Mutating a nanobody against a pentapeptide repeat protein

The target is a pentapeptide repeat protein from Chroococcidiopsis cubana, possibly a single domain of it: MDLKNFYFHTANLSNADFRGTNLSNANLFGANLVNTNLSNANLSNSLLCFVKWGNTNLNGAIVKGARFDDDYWLSETQRRDLIERGAIFIVHDESKSYHTAEDCQ

The starting nanobody, numbered sequentially along its chain, is: QVQLVESGGGLVQAGGSLTLSCVASGRPHSTLVTGWFRQAPGKEREFVAAIDWYLGSTNYADSVKGRFTISRDDAKNTVYLQMNSLKPEETAVYYCAADRGGDLSSDESEYEYWGQGTQVTVSS

Folding the sequences together gives this model.
């Protein structure tokens, strides 16, 4: 399935099956990905800040250039693995009273 | 990680008004949405209203539209619920809740952080 450049900003995608799906450059800012299967999905250059994680399968997913933030749901081991696969972890400005997808880039 | 404290509950006559406050602390900027829920005696907890921190968009339960207003004060990390034209059936414990995601969900299971609740009693 090809969902390149799709706008999923704040979407509820919980329990979805995106195995092998092309989600490159997708906007997933603030999306719910709890129980979502993204194994072997292409998430390259996607926006994944403020995503709700939980039992989310990222095995074999392409994450080069994907933007993640500091998320207490991801273990240190998971975070390190994603960084080694080319993910970028965004550190949010704690002095801001709100956040947008532009802060995720 | 986020602590939420409600205040402003109390006793009010039917037709009266109250304003509830929800103050966030800890890592208040780590969540995108704050909502209000309520639980009347013997009933399940139900959605009242939600607001997001990135656009100020709101979602209201049909039963409160036009009478309740949710708002925010970014400088104080506080969300308000202004309740006008209160009815006796709105007697409940009111809870504030916060969620990391940006969906203005009416589903309580989507919210990760919860306050202790504040009692609102509307006398007939």
């Amino acid at each position: 399935m090809d969902l390149k450049n799709f706008y999923f900003h704040t979407a509820n995608l919980s329990n979805a099956d995106f195995r092998g799906t092309n989600l490159s450059n997708a906007n997933l800012f603030g999306a719910n990905l709890v129980n979502t299967n993204l194994s072997n999905a292409n998430l390259s250059n996607s926006l994944l800040c403020f995503v709700k994680w939980g039992n989310t399968n990222l095995n074999g997913a392409i994450v080069k250039g994907a933007r993640f933030d500091d998320d207490y749901w991801l273990s240190e081991t998971q975070r390190r693995d994603l960084i080694e696969r080319g993910a970028i972890f965004i550190v949010h400005d704690e002095s801001k009273s709100y956040h947008t997808a532009e802060d995720c880039q | 990680q986020v602590q939420l404290v409600e205040s402003g509950g109390g006793l009010v006559q039917a037709g009266g008004s109250l304003t509830l406050s929800c103050v966030a602390s800890g890592r208040p900027h780590s969540t995108l949405v704050t909502g209000w829920f309520r639980q009347a005696p013997g009933k399940e907890r139900e959605f009242v209203a939600a607001i997001d921190w990135y656009l100020g968009s709101t979602n209201y339960a049909d039963s409160v539209k036009g009478r309740f207003t949710i708002s925010r004060d970014d400088a104080k990390n506080t969300v308000y619920l202004q309740m006008n034209s209160l009815k006796p059936e709105e007697t409940a414990v009111y809870y504030c809740a916060a969620d990391r995601g940006g969906d203005l969900s009416s589903d309580e299971s989507e919210y990760e952080y919860w306050g202790q609740g504040t009692q609102v009693t509307v006398s007939s």

Every structure and binding effect here is a model's prediction, and none is a measurement.

The first mutant is His29Leu+Tyr54Phe+Arg100Trp. In the nanobody, His29 (CDR1) hydrogen bonds to the backbone of target Glu94 and Lys96, Tyr54 (CDR2) rests on target His9 and Thr10, and Arg100 (CDR3) forms salt bridges with target Asp69 and Asp71. The result is predicted to be a far looser binder than the starting design. It has no reliable pose. Lost polar bonds may be responsible, but no one mutation can be singled out.

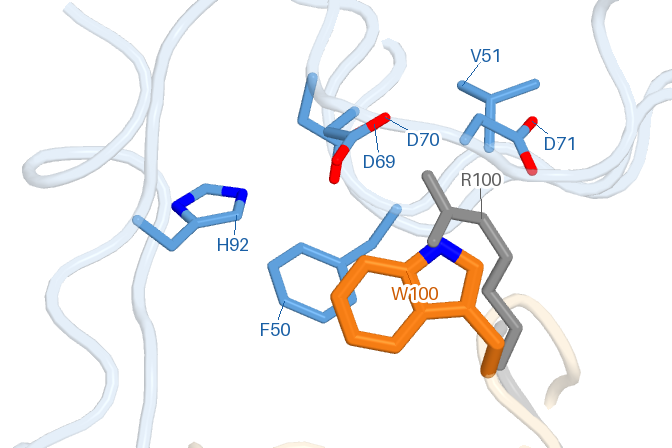
Arg100Trp overlaid on the earlier pose near target Phe50, Asp69 and Asp71, with the old side chain gray, the new one orange and target residues blue. Dashes in these pictures mark polar contacts in a single prediction; the discussion ignores those that don't recur across predictions.

Gly102Val changes a CDR3 glycine that makes a backbone-to-backbone hydrogen bond with target Gly30. Predicted binding falls far behind the running best. The model cannot settle on a pose, perhaps because such a close backbone approach leaves no room for a side chain.

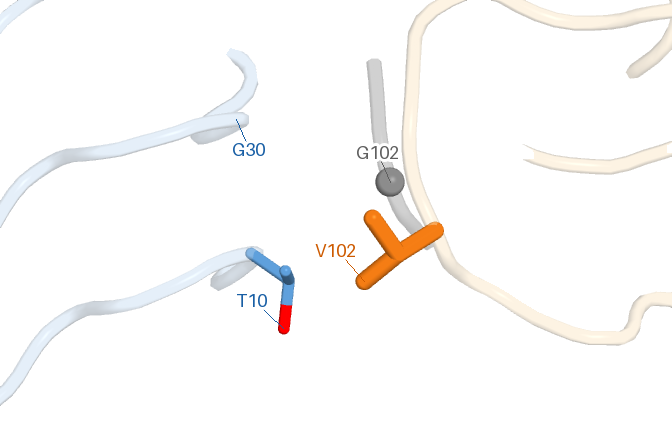
Gly102Val with target Thr10 and Gly30.

Leu32Asn replaces a CDR1 leucine lying against target Phe50. The model expects binding to drop sharply. The placement becomes uncertain, and a polar amide is probably a poor partner for that aromatic ring.

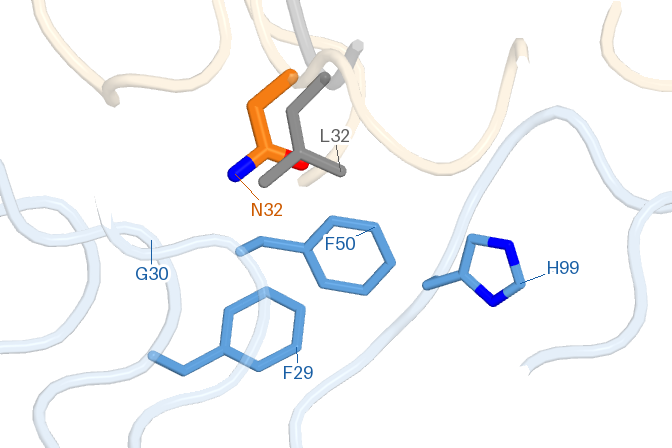
Leu32Asn with target Phe29 and Phe50.

Next is Ser30Arg in CDR1, where the serine only grazes target Phe50. This gives a looser predicted binder than the running best. No dependable pose emerges, and the serine's faint contact does little to explain the loss.

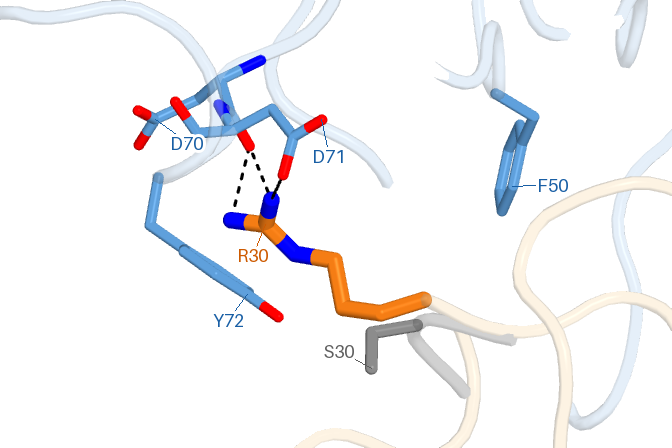
Ser30Arg with target Phe50, Asp70 and Asp71.

Gly101Arg alters a CDR3 glycine that brushes target Gly30, Phe50 and Lys52. Its computed binding trails the running best by a wide margin. The pose is unresolved, which suggests that the loop needs glycine's small size or flexibility.

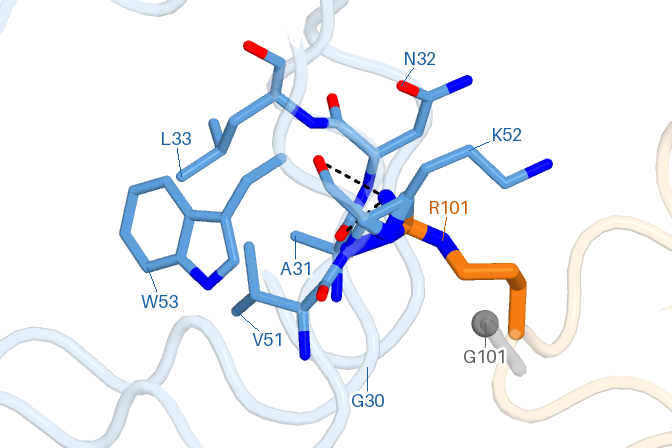
Gly101Arg with target Gly30, Asn32 and Lys52.

Arg100Phe removes the arginine that, besides its salt bridges, lies against target Phe50 and hydrogen bonds to the backbone of target Val51. Binding is expected to fall steeply. The model finds no convincing complex. A ring could supply packing but neither charge nor side-chain hydrogen bonds, so these probably matter.

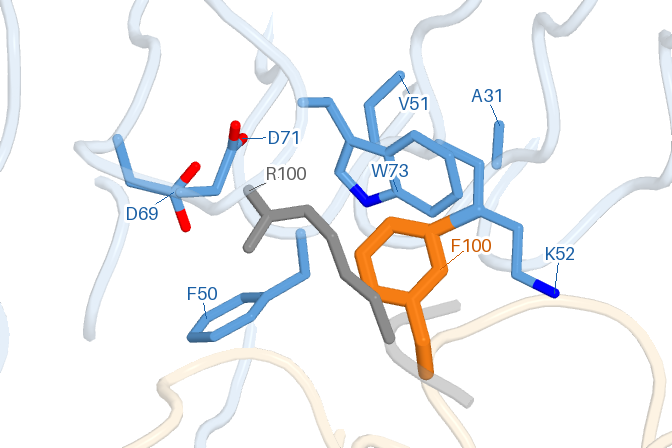
Arg100Phe with target Phe50, Val51, Asp69 and Asp71.

In Glu110Tyr, the original CDR3 glutamate hydrogen bonds to target Asn32 and holds target Lys52 by a salt bridge and a backbone hydrogen bond. The mutant is modelled as a looser binder than the running best. Its pose is uncertain, and the ring may fit this polar spot badly.

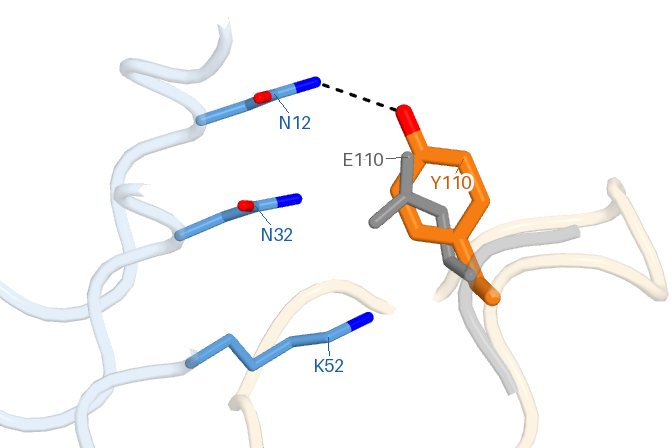
Glu110Tyr with target Asn32 and Lys52.

Leu32Phe returns to the leucine beside target Phe50. Predicted binding lags far behind the running best, with no trustworthy pose. Since asparagine also fares badly, the site seems to need leucine's size and shape as well as its hydrophobicity.

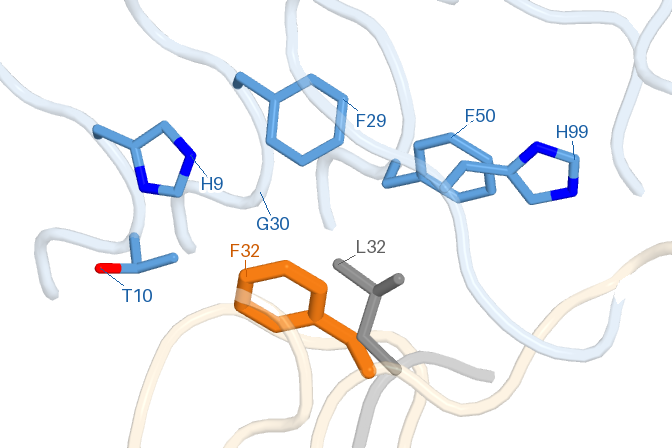
Leu32Phe with target Phe29, Phe50 and His99.

Tyr54Arg+Gly101Tyr+Glu112Gly changes the tyrosine on target His9 and Thr10, the glycine near target Phe50, and a CDR3 glutamate that hydrogen bonds to target Tyr72 and touches Trp73. The model expects binding to fall. It offers no firm pose, and the three effects cannot be separated.

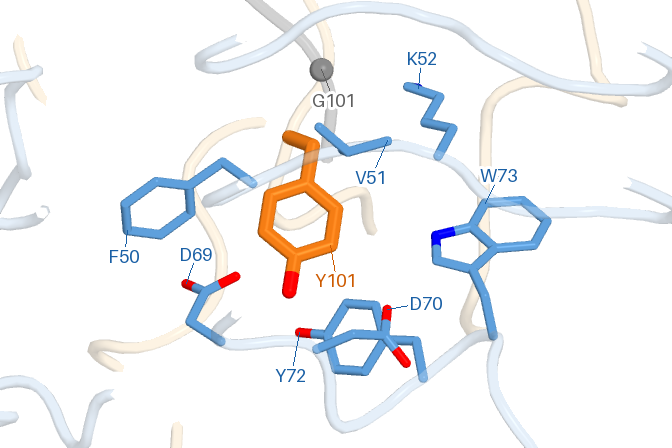
Gly101Tyr with target Phe50, Lys52 and Trp73.

Asp103Gln replaces a CDR3 aspartate that scarcely reaches target Thr10 and Asn12. It yields a tighter predicted binder and becomes the running best. Gln103 hydrogen bonds to the backbone of target Thr10, Ala11 and Gly30 and lies against Asn12. The likely reason is that the longer, neutral amide can donate hydrogen bonds to backbone carbonyls, which aspartate cannot. Elsewhere, binder Arg27 gains a salt bridge to target Glu94, while binder His29 loses its hydrogen bond there.

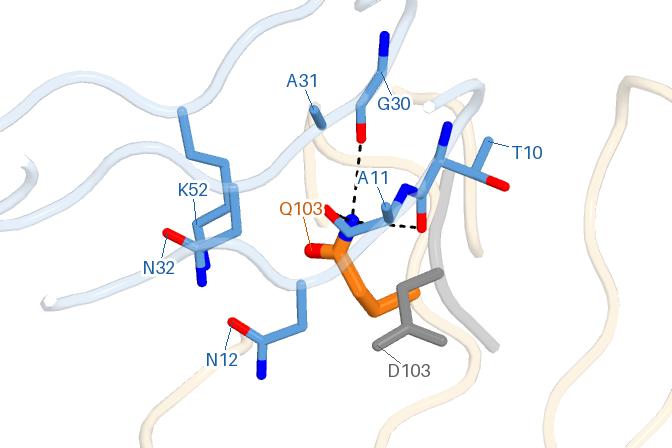
Asp103Gln with target Thr10, Ala11, Asn12 and Gly30.

Ser30Asn revisits the serine at the edge of target Phe50. Computed binding trails the running best. The asparagine makes equally slight contact, and binder Arg27 loses its salt bridge. With arginine also disfavored, a small residue may suit this loop, though the contacts leave the cause unclear.

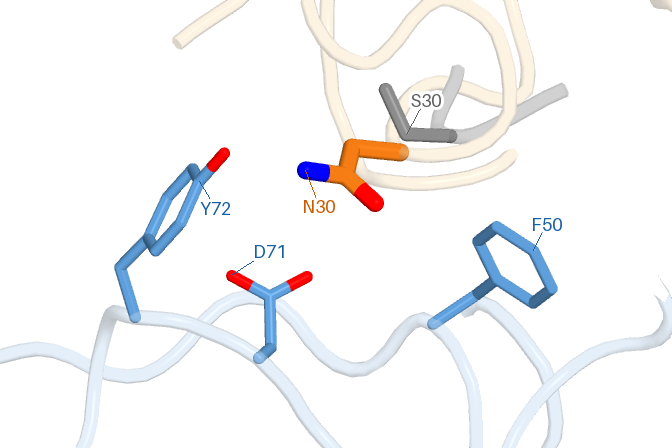
Ser30Asn with target Phe50, Asp71 and Tyr72.

Glu110Gln neutralizes the glutamate paired with target Lys52. The model expects binding to hold about level, and the running best keeps Glu110. The glutamine retains the backbone hydrogen bond and swaps the salt bridge for another hydrogen bond. Taken with the tyrosine result, this suggests that a polar side chain of this shape matters more than its charge.

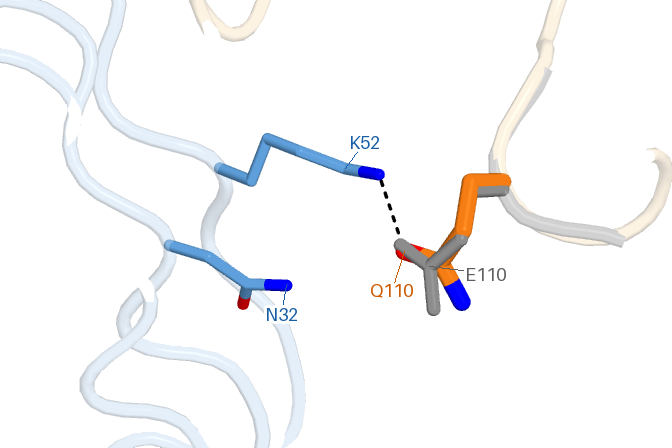
Glu110Gln with target Asn32 and Lys52.

Gly101Asn puts a modest side chain on the glycine near target Gly30, Phe50 and Lys52. The prediction is a much looser binder than the running best. No clear pose survives, so even asparagine appears too much for this position.

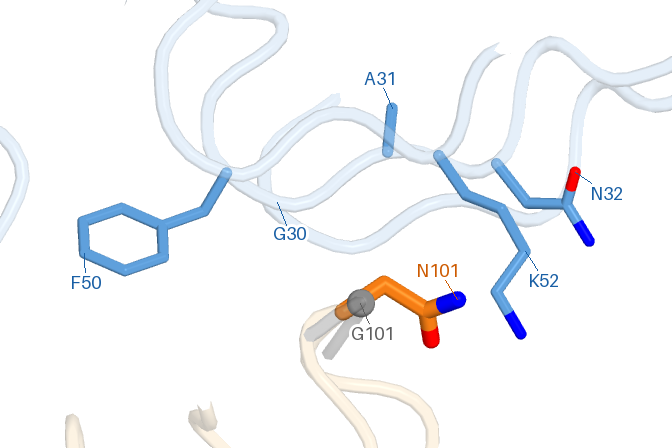
Gly101Asn with target Gly30, Phe50 and Lys52.

Arg27Tyr+Pro28Ser+Asp99Pro changes the CDR1 arginine paired with target Glu94, a proline skimming target His99, and a CDR3 aspartate salt-bridged to target Lys52. Modelled binding falls far short of the running best, and the pose is unreliable. Losing two charge pairs could explain this, as could reshaping the loops by removing one proline and adding another.

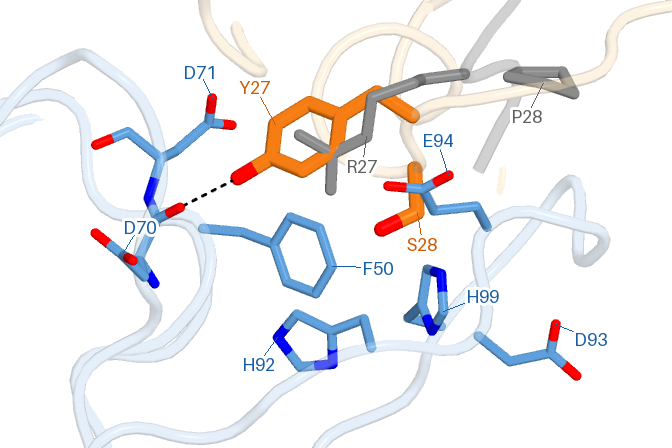
Arg27Tyr and Pro28Ser with target Glu94 and His99.

Arg27Lys+Tyr54Leu+Leu55Glu alters that same arginine, the tyrosine now lying against target His9 and Thr100, and a CDR2 leucine with no steady target contact. Binding is expected to rise, and all three mutations join the running best. Lys27 only grazes target Glu94, Leu54 settles against target His99, and Glu55 still has no steady partner. Binder His29 regains its hydrogen bond to target Glu94, while binder Glu110 loses its salt bridge. Leucine may fit this surface better, but the contacts do not clearly explain the gain, and the credit belongs to the set.

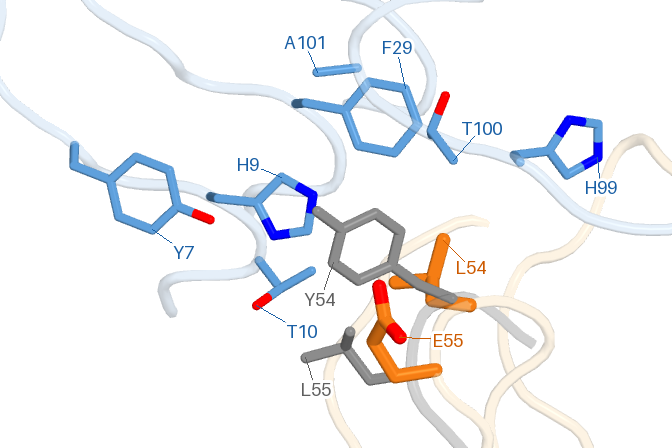
Tyr54Leu and Leu55Glu with target His9, His99 and Thr100.

Gly101His again changes the glycine that lightly touches target Gly30, Phe50 and Lys52. This is a far looser predicted binder than the running best. The histidine does lie against target Asn32 and Lys52, but binder Asp99 loses its packing against Lys52 and binder Gln103 loses its hydrogen bond to target Gly30. The new ring seems to gain contacts at its neighbors' expense.

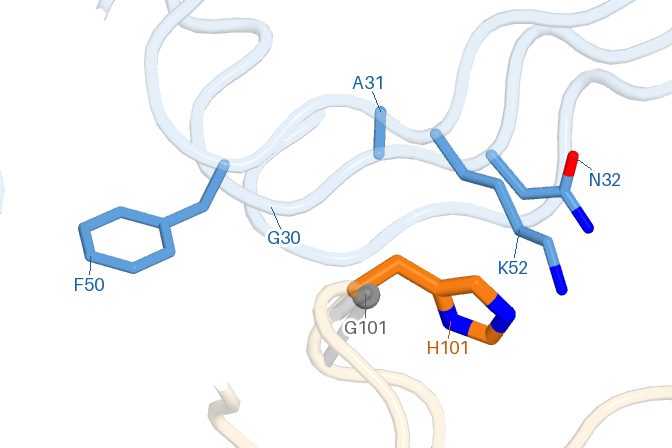
Gly101His with target Gly30, Asn32 and Lys52.

Gly102Tyr replaces the glycine whose backbone bonds to target Gly30. Predicted binding is far below that of the running best. As with valine, the model cannot place the nanobody with confidence, which fits a site with no spare room.

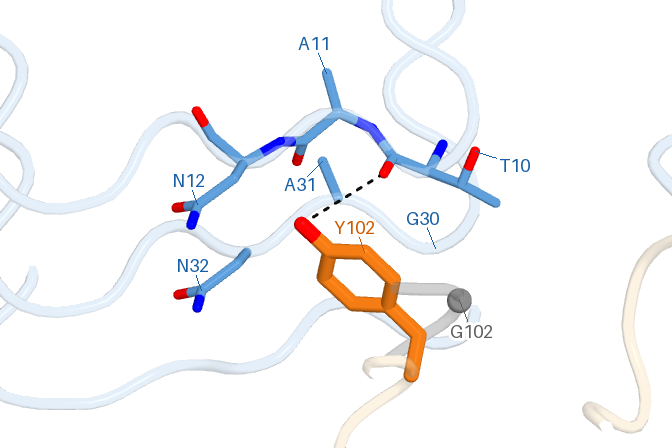
Gly102Tyr with target Thr10, Asn12 and Gly30.

Trp53Leu+Leu54Tyr+Asp99Arg changes two CDR2 residues at target His99, the tryptophan bonding backbone to backbone and the leucine lying against it, along with the aspartate paired with target Lys52. The model expects a large fall in binding and finds no credible pose. An arginine facing Lys52 could be repelled, though the CDR2 mutations may contribute too.

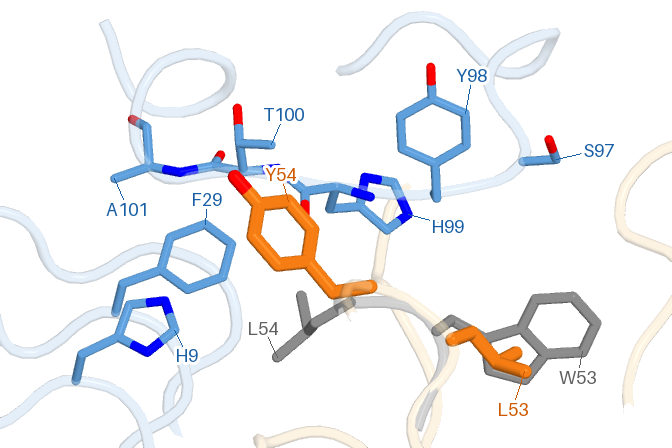
Trp53Leu and Leu54Tyr overlaid on the earlier pose near target His9 and His99.

Glu112Gln changes the glutamate that hydrogen bonds to target Tyr72 and rests against it. The result is a tighter predicted binder, and it becomes the running best. Gln112 lies against target Trp73 instead, while binder Thr31 and Trp53 regain contacts with target His99. A neutral amide may sit more comfortably than a charge on this aromatic patch.

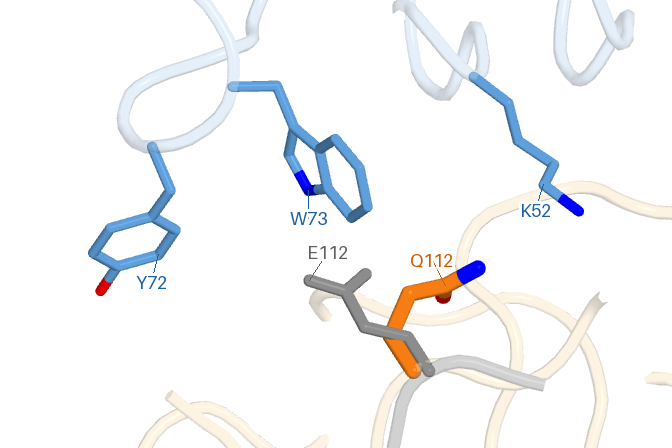
Glu112Gln with target Tyr72 and Trp73.

The best design overall carries Arg27Lys+Tyr54Leu+Leu55Glu+Asp103Gln+Glu112Gln. It has a confidently modelled interface and is predicted to bind far better than the starting nanobody. Its sequence is: QVQLVESGGGLVQAGGSLTLSCVASGKPHSTLVTGWFRQAPGKEREFVAAIDWLEGSTNYADSVKGRFTISRDDAKNTVYLQMNSLKPEETAVYYCAADRGGQLSSDESEYQYWGQGTQVTVSS

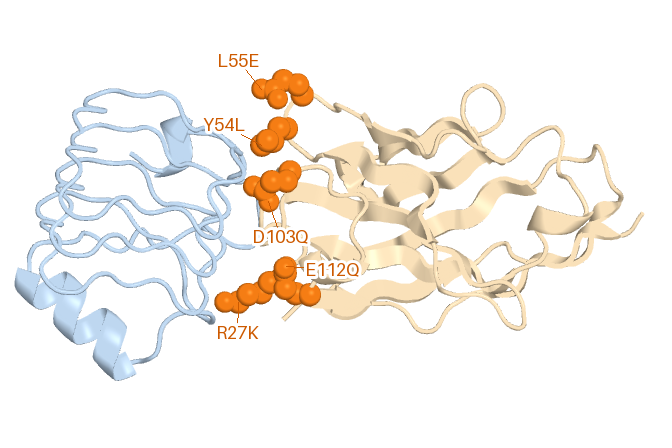
The final complex, with the target pale blue, the nanobody pale orange and side chains that differ from the start as orange spheres.

For this target, the predictions favor a CDR3 that keeps Arg100 against target Phe50, Val51 and Asp69, followed by glycines at 101 and 102 that let the loop approach target Gly30. They favor glutamine at binder position 103 to bond with the target backbone, and at 112 to lie on target Trp73. Target Lys52 is met by binder Asp99, changed only alongside other residues, and by glutamate or glutamine at 110.

In CDR1, the model prefers Leu32 against target Phe29, Phe50 and His99, and serine at 30. Binder Lys27, His29, Thr31, Trp53 and Leu54 cover the target stretch from Glu94 to His99, although none is tested alone. The predictions argue against adding side chains at 101 or 102, putting aromatic rings at 100 or 110, enlarging Ser30, and making Leu32 polar or bulkier.